Researcher: The surface this nanobody covers is a mostly helical face of an Hpt domain-containing protein from Oscillibacter sp., with a hydrophobic patch beside charged and polar side chains.

The target sequence is: MTLDQFYRAVGGTAAEAAPRLGGADHALRFLRLFPLDDSFPQLSEALGRGDVQTAFRAAHTLKGVAANLGLERLRALASDMTECLRRGDLSGAQARLAETETAYRRVLAALEELK

The starting nanobody is: QVQLQESGGGLVQAGGSLRLSCAASGNISRLGLLGWYRQAPGKERELVASINRLGDINYADSVKGRFTISRDNAKNTVYLQMNSLKPEDTAVYYCAANLSLLAALFNLDLEESYYWGQGTQVTVSS

Here is the predicted structure of the unmutated complex.
Amino acid sequence: MTLDQFYRAVGGTAAEAAPRLGGADHALRFLRLFPLDDSFPQLSEALGRGDVQTAFRAAHTLKGVAANLGLERLRALASDMTECLRRGDLSGAQARLAETETAYRRVLAALEELK
Amino acid sequence: QVQLQESGGGLVQAGGSLRLSCAASGNISRLGLLGWYRQAPGKERELVASINRLGDINYADSVKGRFTISRDNAKNTVYLQMNSLKPEDTAVYYCAANLSLLAALFNLDLEESYYWGQGTQVTVSS
């Protein structure tokens, strides 16, 4: 799988991400670190126990990481959850978790083929 | 969830030493970044020393060769050994953690992506 194919599969654009990250080789290095990022697992765990503050921090972090990696679909979903949690709307964030998890798992699956 | 508690601050004469400790709740080996920041009166909070999940260590230029960061994963504790202290080192020192290695590498928003301790005062008299 090429870098362009990867971004199409996950709902992003290589043209926006690669220059921001210092070129295609640097983009690949940062993308290969994404499986080590615990923002989504922390978000999911915090929502499961109703911890709005921890969930907010994790969602906000995931949004920023996704934005910098050019993962636009995941960024948008994380942004919606961040705004729910900013206003204390736990139910709104919980309602969005399944779709956000699907987008997250799609990134991880695509990264396995990018190797 | 990470909770951080600093200890070891105090008053010391210039040229002296202090060791700061930060006890963490939870498994520090999974955190993307652990570190120490400081804030002097009227100044912005600044990085002093950090260690990331990959083992990379960074120091502010002003403390290189004088300060040493270390961690003990079994005790869930991060340390800052401060030697050859100067009056300019006077500040509130904060233990900090970031969940995300990538957020730390991208230098994302300090207030919203980090967990912070309550701070410990270090005062260096001349």

How do they meet?

Modeller: The structures and binding effects are all computed, not measured, and may be mistaken. Numbering runs sequentially along each chain, without an antibody scheme. The binder's CDR3 makes most of the contact, laying Leu102, Leu105 and Phe106 on the hydrophobic patch, while Arg30 in CDR1 and Arg53 in CDR2 pair with the target's Asp38. Each round is compared with the parent sequence, the best design up to that point.

Researcher: What does Arg30Tyr in CDR1 do?

Modeller: It is predicted to weaken binding greatly. Arg30 forms a salt bridge with the target's Asp38, which a neutral ring cannot do. The variant has no reliable docked structure, so either charge or shape could be responsible.

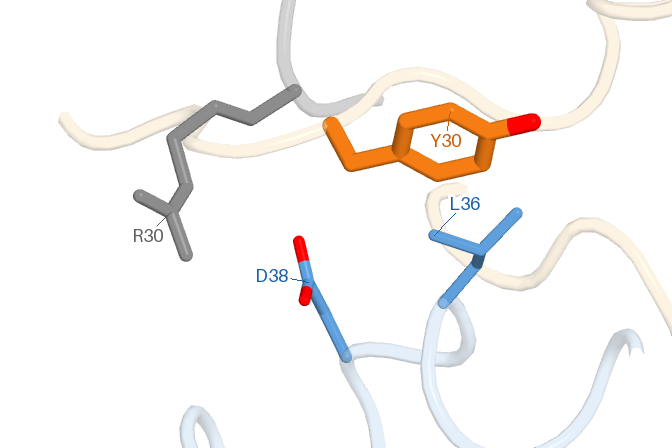
Arg30Tyr near target Leu36 and Asp38, with the old side chain gray, the new one orange and target residues blue. Dashes in these pictures mark polar contacts in a single prediction; the discussion ignores those that don't recur across predictions.

Researcher: What about Leu54Glu in CDR2, together with Ser100Arg, Phe106Tyr and Ser113Asp in CDR3?

Modeller: That combination ranks far worse. In the parent, Ser100 hydrogen bonds to target Asp37 and Phe106 rests on Leu21, Phe30, Asn68 and Leu69. Leu54 grazes target Leu33 and Leu36, and Ser113 grazes Thr61. The new complex is too uncertain to read, and no single substitution can be blamed.

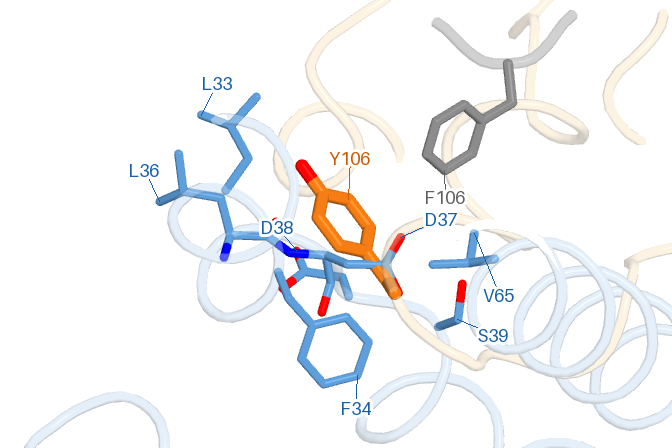
Phe106Tyr, with the variant overlaid on the earlier pose, and target residues including Leu33, Phe34 and Val65.

Researcher: And Arg53Lys and Ile57Leu in CDR2, with Leu99Ala and Ser113Asp in CDR3?

Modeller: This set is predicted to bind better and becomes the parent sequence. Asp113 lies against target Arg57 and His60 and hydrogen bonds to His60 and Thr61, a plausible gain since a carboxylate suits those donors. Lys53 keeps the hydrogen bond to the target's Leu36 backbone but loses the Asp38 salt bridge. Ala99 only brushes Gln42, where leucine packed, and binder position 57 makes no lasting contact either way. The credit belongs to the group.

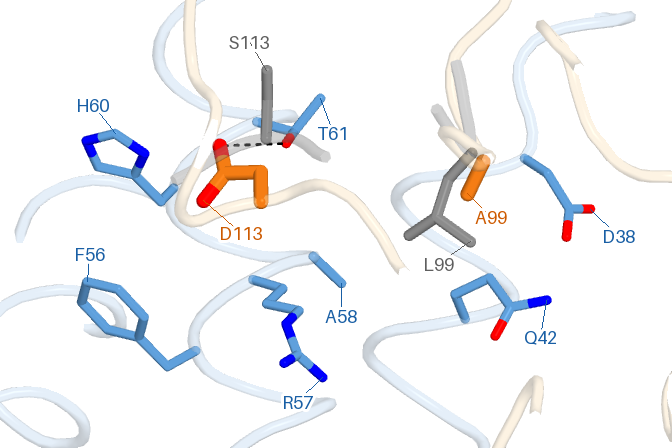
Ser113Asp and Leu99Ala among target Asp38, Gln42, Arg57, His60 and Thr61.

Researcher: How does Ala99Met fare on that background?

Modeller: It scores above the parent and is carried forward. Alanine hardly reaches target Asp38 and Gln42, whereas methionine fits against Ser39, Gln42, Arg57 and Ala58. Its long, flexible side chain probably fills space that alanine leaves empty. The binder's Glu112 also gains a salt bridge with target Arg86.

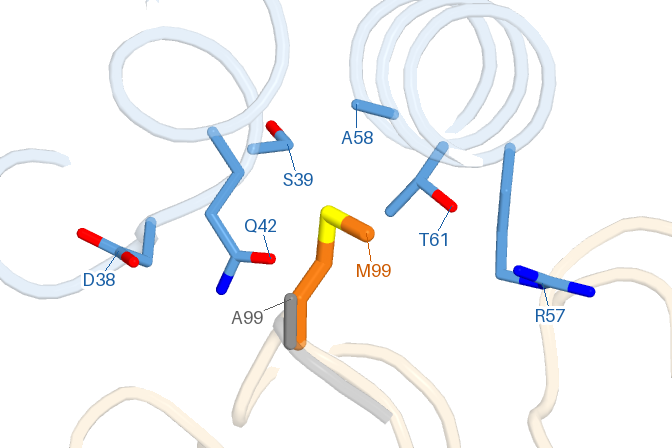
Ala99Met beside target Ser39, Gln42, Arg57 and Ala58.

Researcher: What happens with Ser100Arg alone?

Modeller: The calculation strongly disfavors it. Serine's hydrogen bond to target Asp37 gives way to a salt bridge with Asp38 and hydrogen bonds to Gln42 and Thr61. However, the new positive charge sits close to target Arg57, the binder shifts, and its Lys53 loses the Leu36 backbone. The extra bonds apparently cannot pay for accommodating so large a residue.

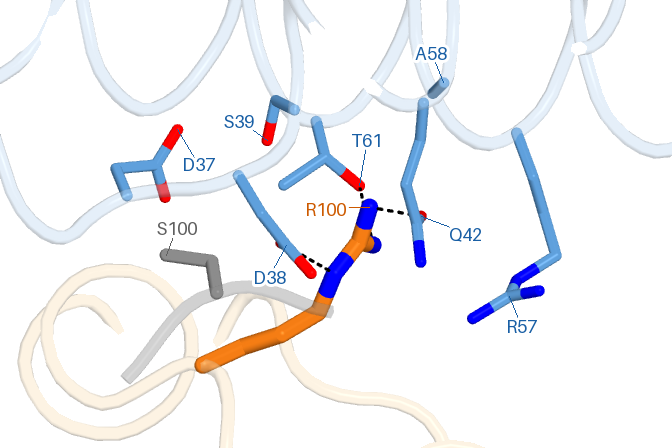
Ser100Arg with target Asp37, Asp38, Gln42, Arg57 and Thr61.

Researcher: And Phe106Tyr by itself?

Modeller: It ranks about level, so the parent keeps phenylalanine. Tyrosine still covers target Leu21, Phe30, Asn68 and Leu69, though it loses Val65. The patch seems to accept either aromatic ring, with no benefit from the hydroxyl.

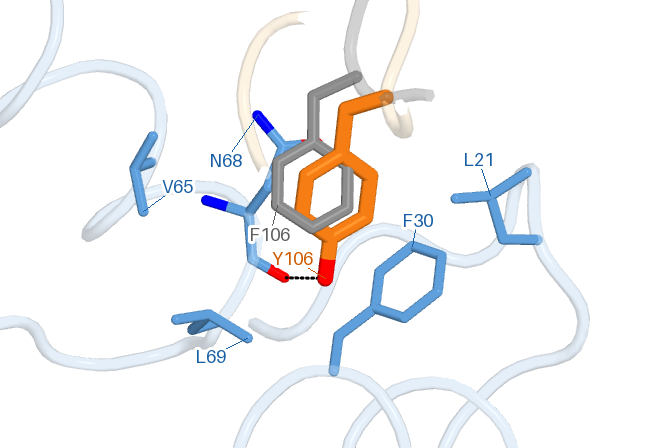
Phe106Tyr against target Leu21, Phe30, Val65, Asn68 and Leu69.

Researcher: Suppose CDR3 takes Leu101Trp, Phe106Thr, Glu112Leu and Asp113Asn together?

Modeller: The variant scores far below the parent, and the prediction cannot place it with confidence. Tryptophan adds bulk where Leu101 meets target Leu36, and threonine removes the ring from the hydrophobic patch. Leucine cannot reproduce Glu112's polar bonds to target His60 and Arg86, while asparagine removes Asp113's charge beside His60 and Thr61. Any of these could contribute.

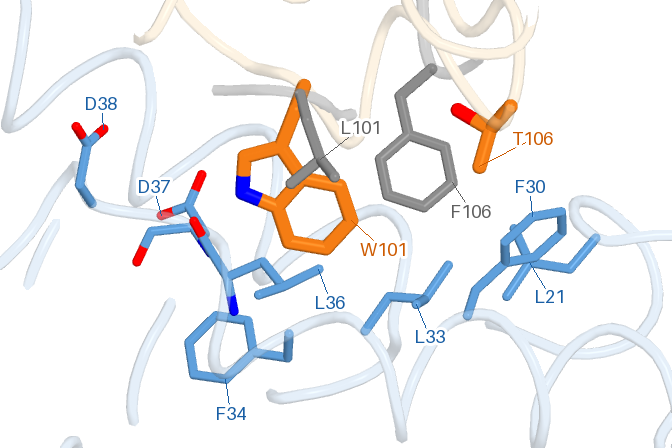
Leu101Trp and Phe106Thr near target Leu21, Phe30, Leu33 and Leu36.

Researcher: What does Ser100Tyr give?

Modeller: It is predicted to bind much worse. The ring presses against target Asp38, Ser39, Gln42 and Thr61, but the Asp37 hydrogen bond disappears, as does the link from the binder's Lys53 to the Leu36 backbone. Arginine here loses the same bonds, which suggests that this position needs a small side chain able to pair with Asp37.

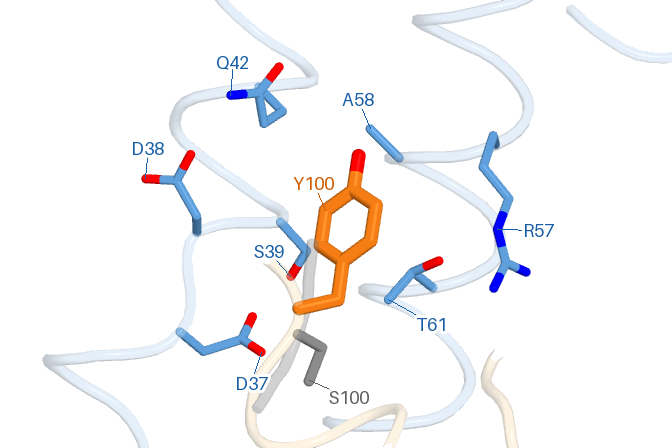
Ser100Tyr among target Asp37, Asp38, Ser39, Gln42 and Thr61.

Researcher: How about its CDR3 neighbor, with Leu101Asp?

Modeller: That ranks far worse. Both side chains touch target Leu36, so the contacts alone do not explain it. A likely cost is putting a negative charge against a hydrophobic residue and near the target's acidic Asp37.

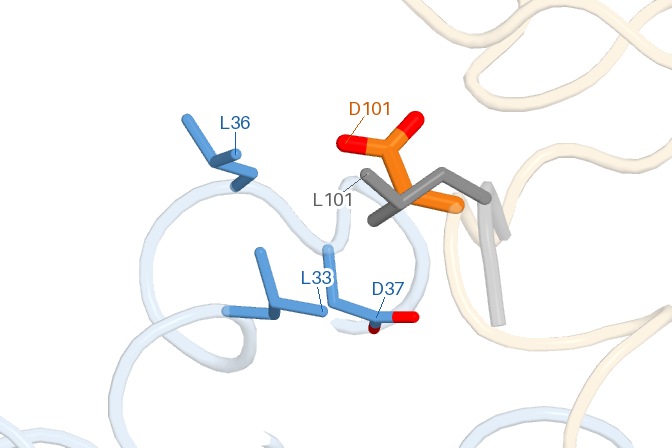
Leu101Asp beside target Leu33, Leu36 and Asp37.

Researcher: Back in CDR1, what does Arg30Ser do?

Modeller: Predicted binding is essentially unchanged, and arginine stays. In this parent, Arg30 forms salt bridges with target Asp38 and Glu45, while serine merely skims Asp38 and Gln42. The binder's Lys53 picks up a salt bridge to Asp38, perhaps compensating. Lost charge alone therefore seems a poor explanation for the tyrosine result, and ring bulk may matter, though the parents differ.

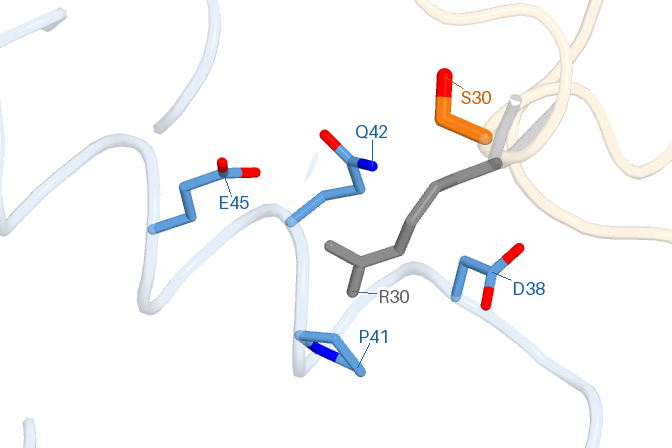
Arg30Ser facing target Asp38, Pro41, Gln42 and Glu45.

Researcher: What is the effect of Met99Pro?

Modeller: It is predicted to weaken binding. Proline keeps contact with target Gln42 but gives up methionine's reach to Ser39, Arg57 and Ala58. It probably leaves that space underfilled, and it may also constrain the CDR3 backbone.

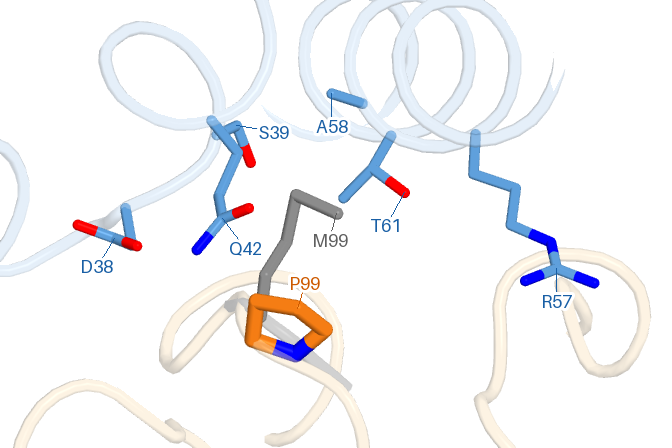
Met99Pro near target Ser39, Gln42, Arg57 and Ala58.

Researcher: And Ala104Val, also in CDR3?

Modeller: The calculation favors it, and valine joins the parent sequence. Neither residue makes sustained contact with the target, so the effect looks indirect. The binder's Lys53 gains a salt bridge with target Asp38, and Met99 now reaches Thr61. Valine may adjust how the loop sits, but the contacts do not establish that.

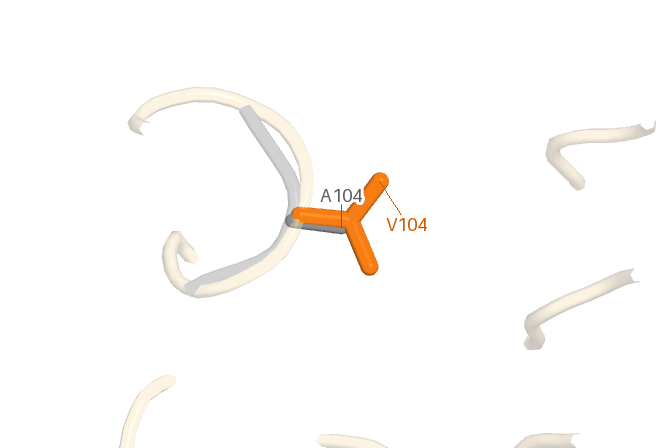
Ala104Val, with no target residue near enough to be drawn.

Researcher: With Val104 in place, how does Met99Pro compare?

Modeller: It scores far below this parent. Proline again holds only target Gln42, surrendering Ser39, Arg57, Ala58 and now Thr61, and the binder's Lys53 loses its Asp38 salt bridge. Both backgrounds point to the value of methionine's reach.

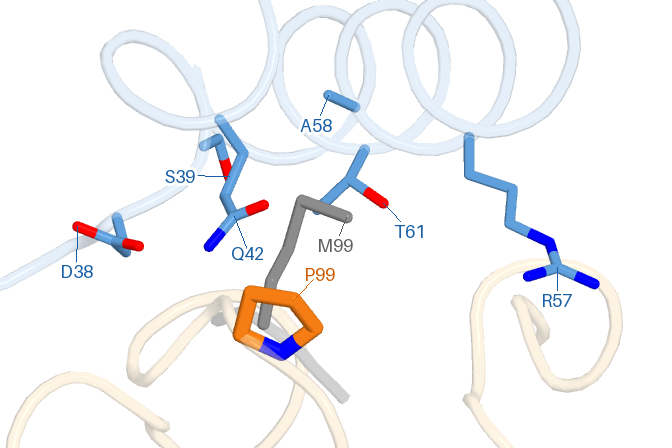
Met99Pro in the Val104 background, with target Ser39, Gln42, Arg57, Ala58 and Thr61.

Researcher: What about Asn98Trp, one position earlier in CDR3?

Modeller: It is strongly disfavored by the calculation. Tryptophan, like asparagine, makes only glancing contact with target Thr61. Elsewhere, the binder's Leu102 gains hydrophobic contacts, but Lys53 loses its packing on Leu36 and its salt bridge to Asp38. The bulky ring may disturb the loops without adding useful contact itself.

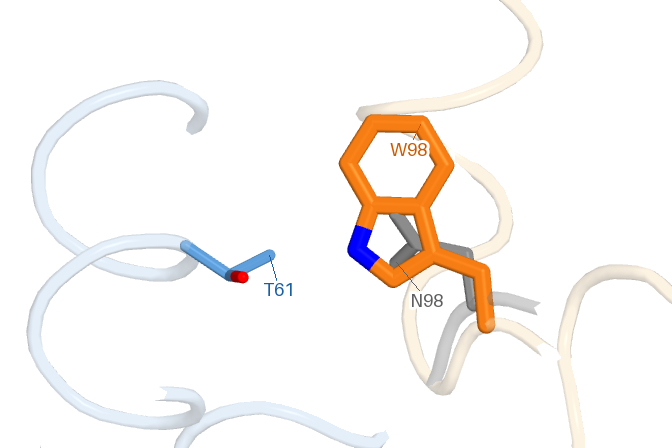
Asn98Trp next to target Thr61.

Researcher: How does Leu108Arg in CDR3 do?

Modeller: It is predicted to bind far worse. Leucine lies on target Gly64, where the absence of a side chain lets a nonpolar group approach the helix closely. Arginine finds no stable partner, and the binder's Glu112 loses its contacts with target Phe56 and Arg86. Leu108 may help seat this whole stretch of the loop.

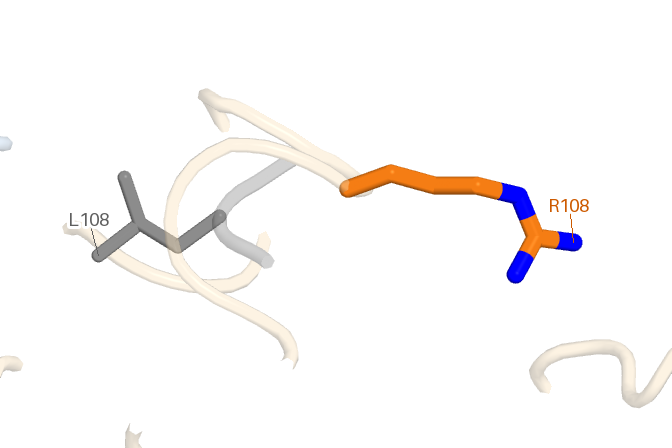
Leu108Arg, with the old binder overlaid on the new pose and no target residue close enough to show.

Researcher: What if Arg30Lys, Ser100His, Phe106Lys and Glu112Arg come together?

Modeller: They rank far worse, with no dependable binding geometry. Lysine preserves Arg30's charge near target Asp38 and Glu45, but histidine enlarges the serine that bonds to Asp37. Lys106 would bring charge onto the hydrophobic patch, and Arg112 would face target Arg86 with a like charge. These are plausible costs that the round cannot separate.

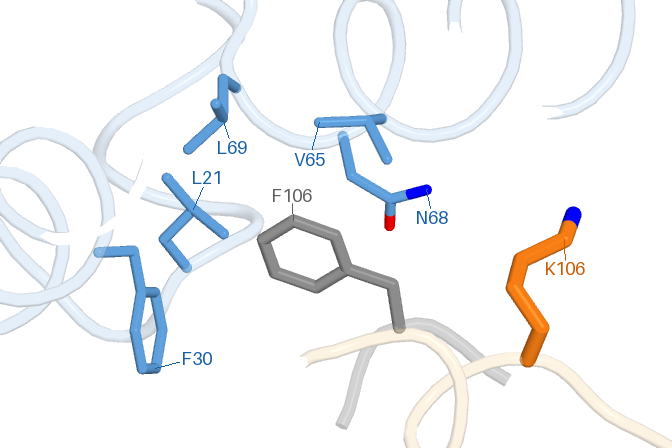
Phe106Lys, with the variant superimposed on the earlier pose, by target Leu21, Phe30, Val65 and Leu69.

Researcher: And Arg30Lys with Ser100Gly, Phe106Val and Tyr115Leu?

Modeller: This group is predicted to weaken binding sharply, again without a trustworthy pose. Alongside the conservative CDR1 substitution, glycine removes the hydroxyl that bonds to target Asp37, valine offers the hydrophobic patch less surface, and leucine replaces the CDR3 ring resting on target Arg57. Their individual effects remain unknown.

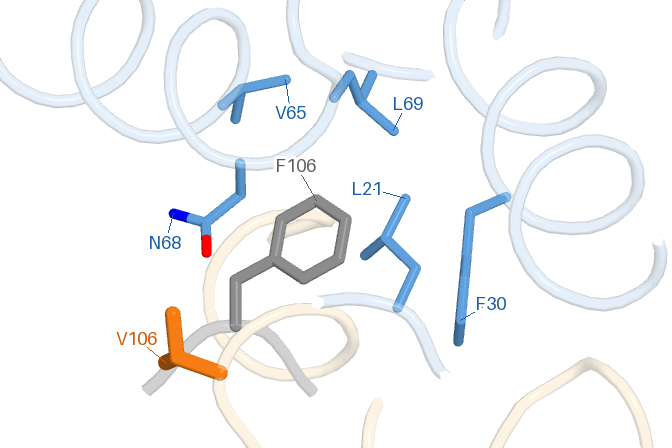
Phe106Val beside target Leu21, Phe30, Val65, Asn68 and Leu69.

Researcher: Which design comes out best overall?

Modeller: The parent that acquires Val104. It carries Arg53Lys, Ile57Leu, Leu99Met, Ala104Val and Ser113Asp relative to the start, ranks far better, and has a confidently predicted interface.

Its sequence is: QVQLQESGGGLVQAGGSLRLSCAASGNISRLGLLGWYRQAPGKERELVASINKLGDLNYADSVKGRFTISRDNAKNTVYLQMNSLKPEDTAVYYCAANMSLLAVLFNLDLEEDYYWGQGTQVTVSS

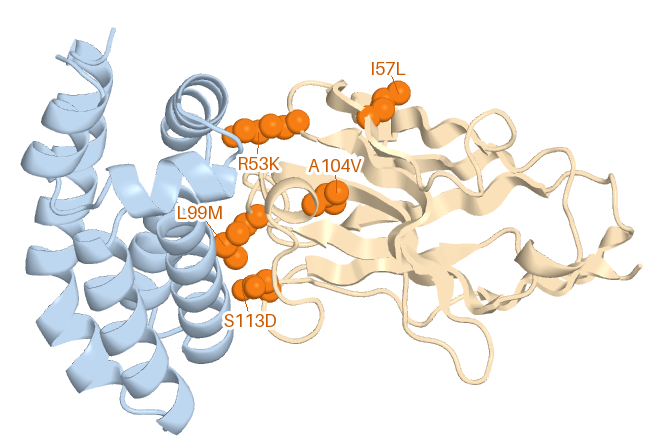
The whole final complex, with the target pale blue, the binder pale orange and side chains that differ from the start as orange spheres.

Researcher: So what does this target want from a binder?

Modeller: The predictions favor a CDR3 that combines hydrophobic cover with well-placed polar groups. Binder position 106 suits phenylalanine or tyrosine over target Leu21, Phe30 and Leu69, supported by leucines at 102 and 105. Leucine is also preferred at 101, against target Leu36, and at 108, against Gly64. Position 99 favors methionine's long, flexible side chain between target Gln42 and Ala58, while 100 favors a small serine bonding to Asp37. Valine at 104 appears to help indirectly.

The best design also sets Glu112 and Asp113 against target His60, Thr61 and Arg86, and Lys53 against Leu36 and Asp38, although no round isolates those residues. Binder position 30 tolerates arginine or serine. The calculations argue against bulky rings at 30 and 98, large side chains at 100, proline at 99, aspartate at 101 and arginine at 108, even where a substitution makes new contacts.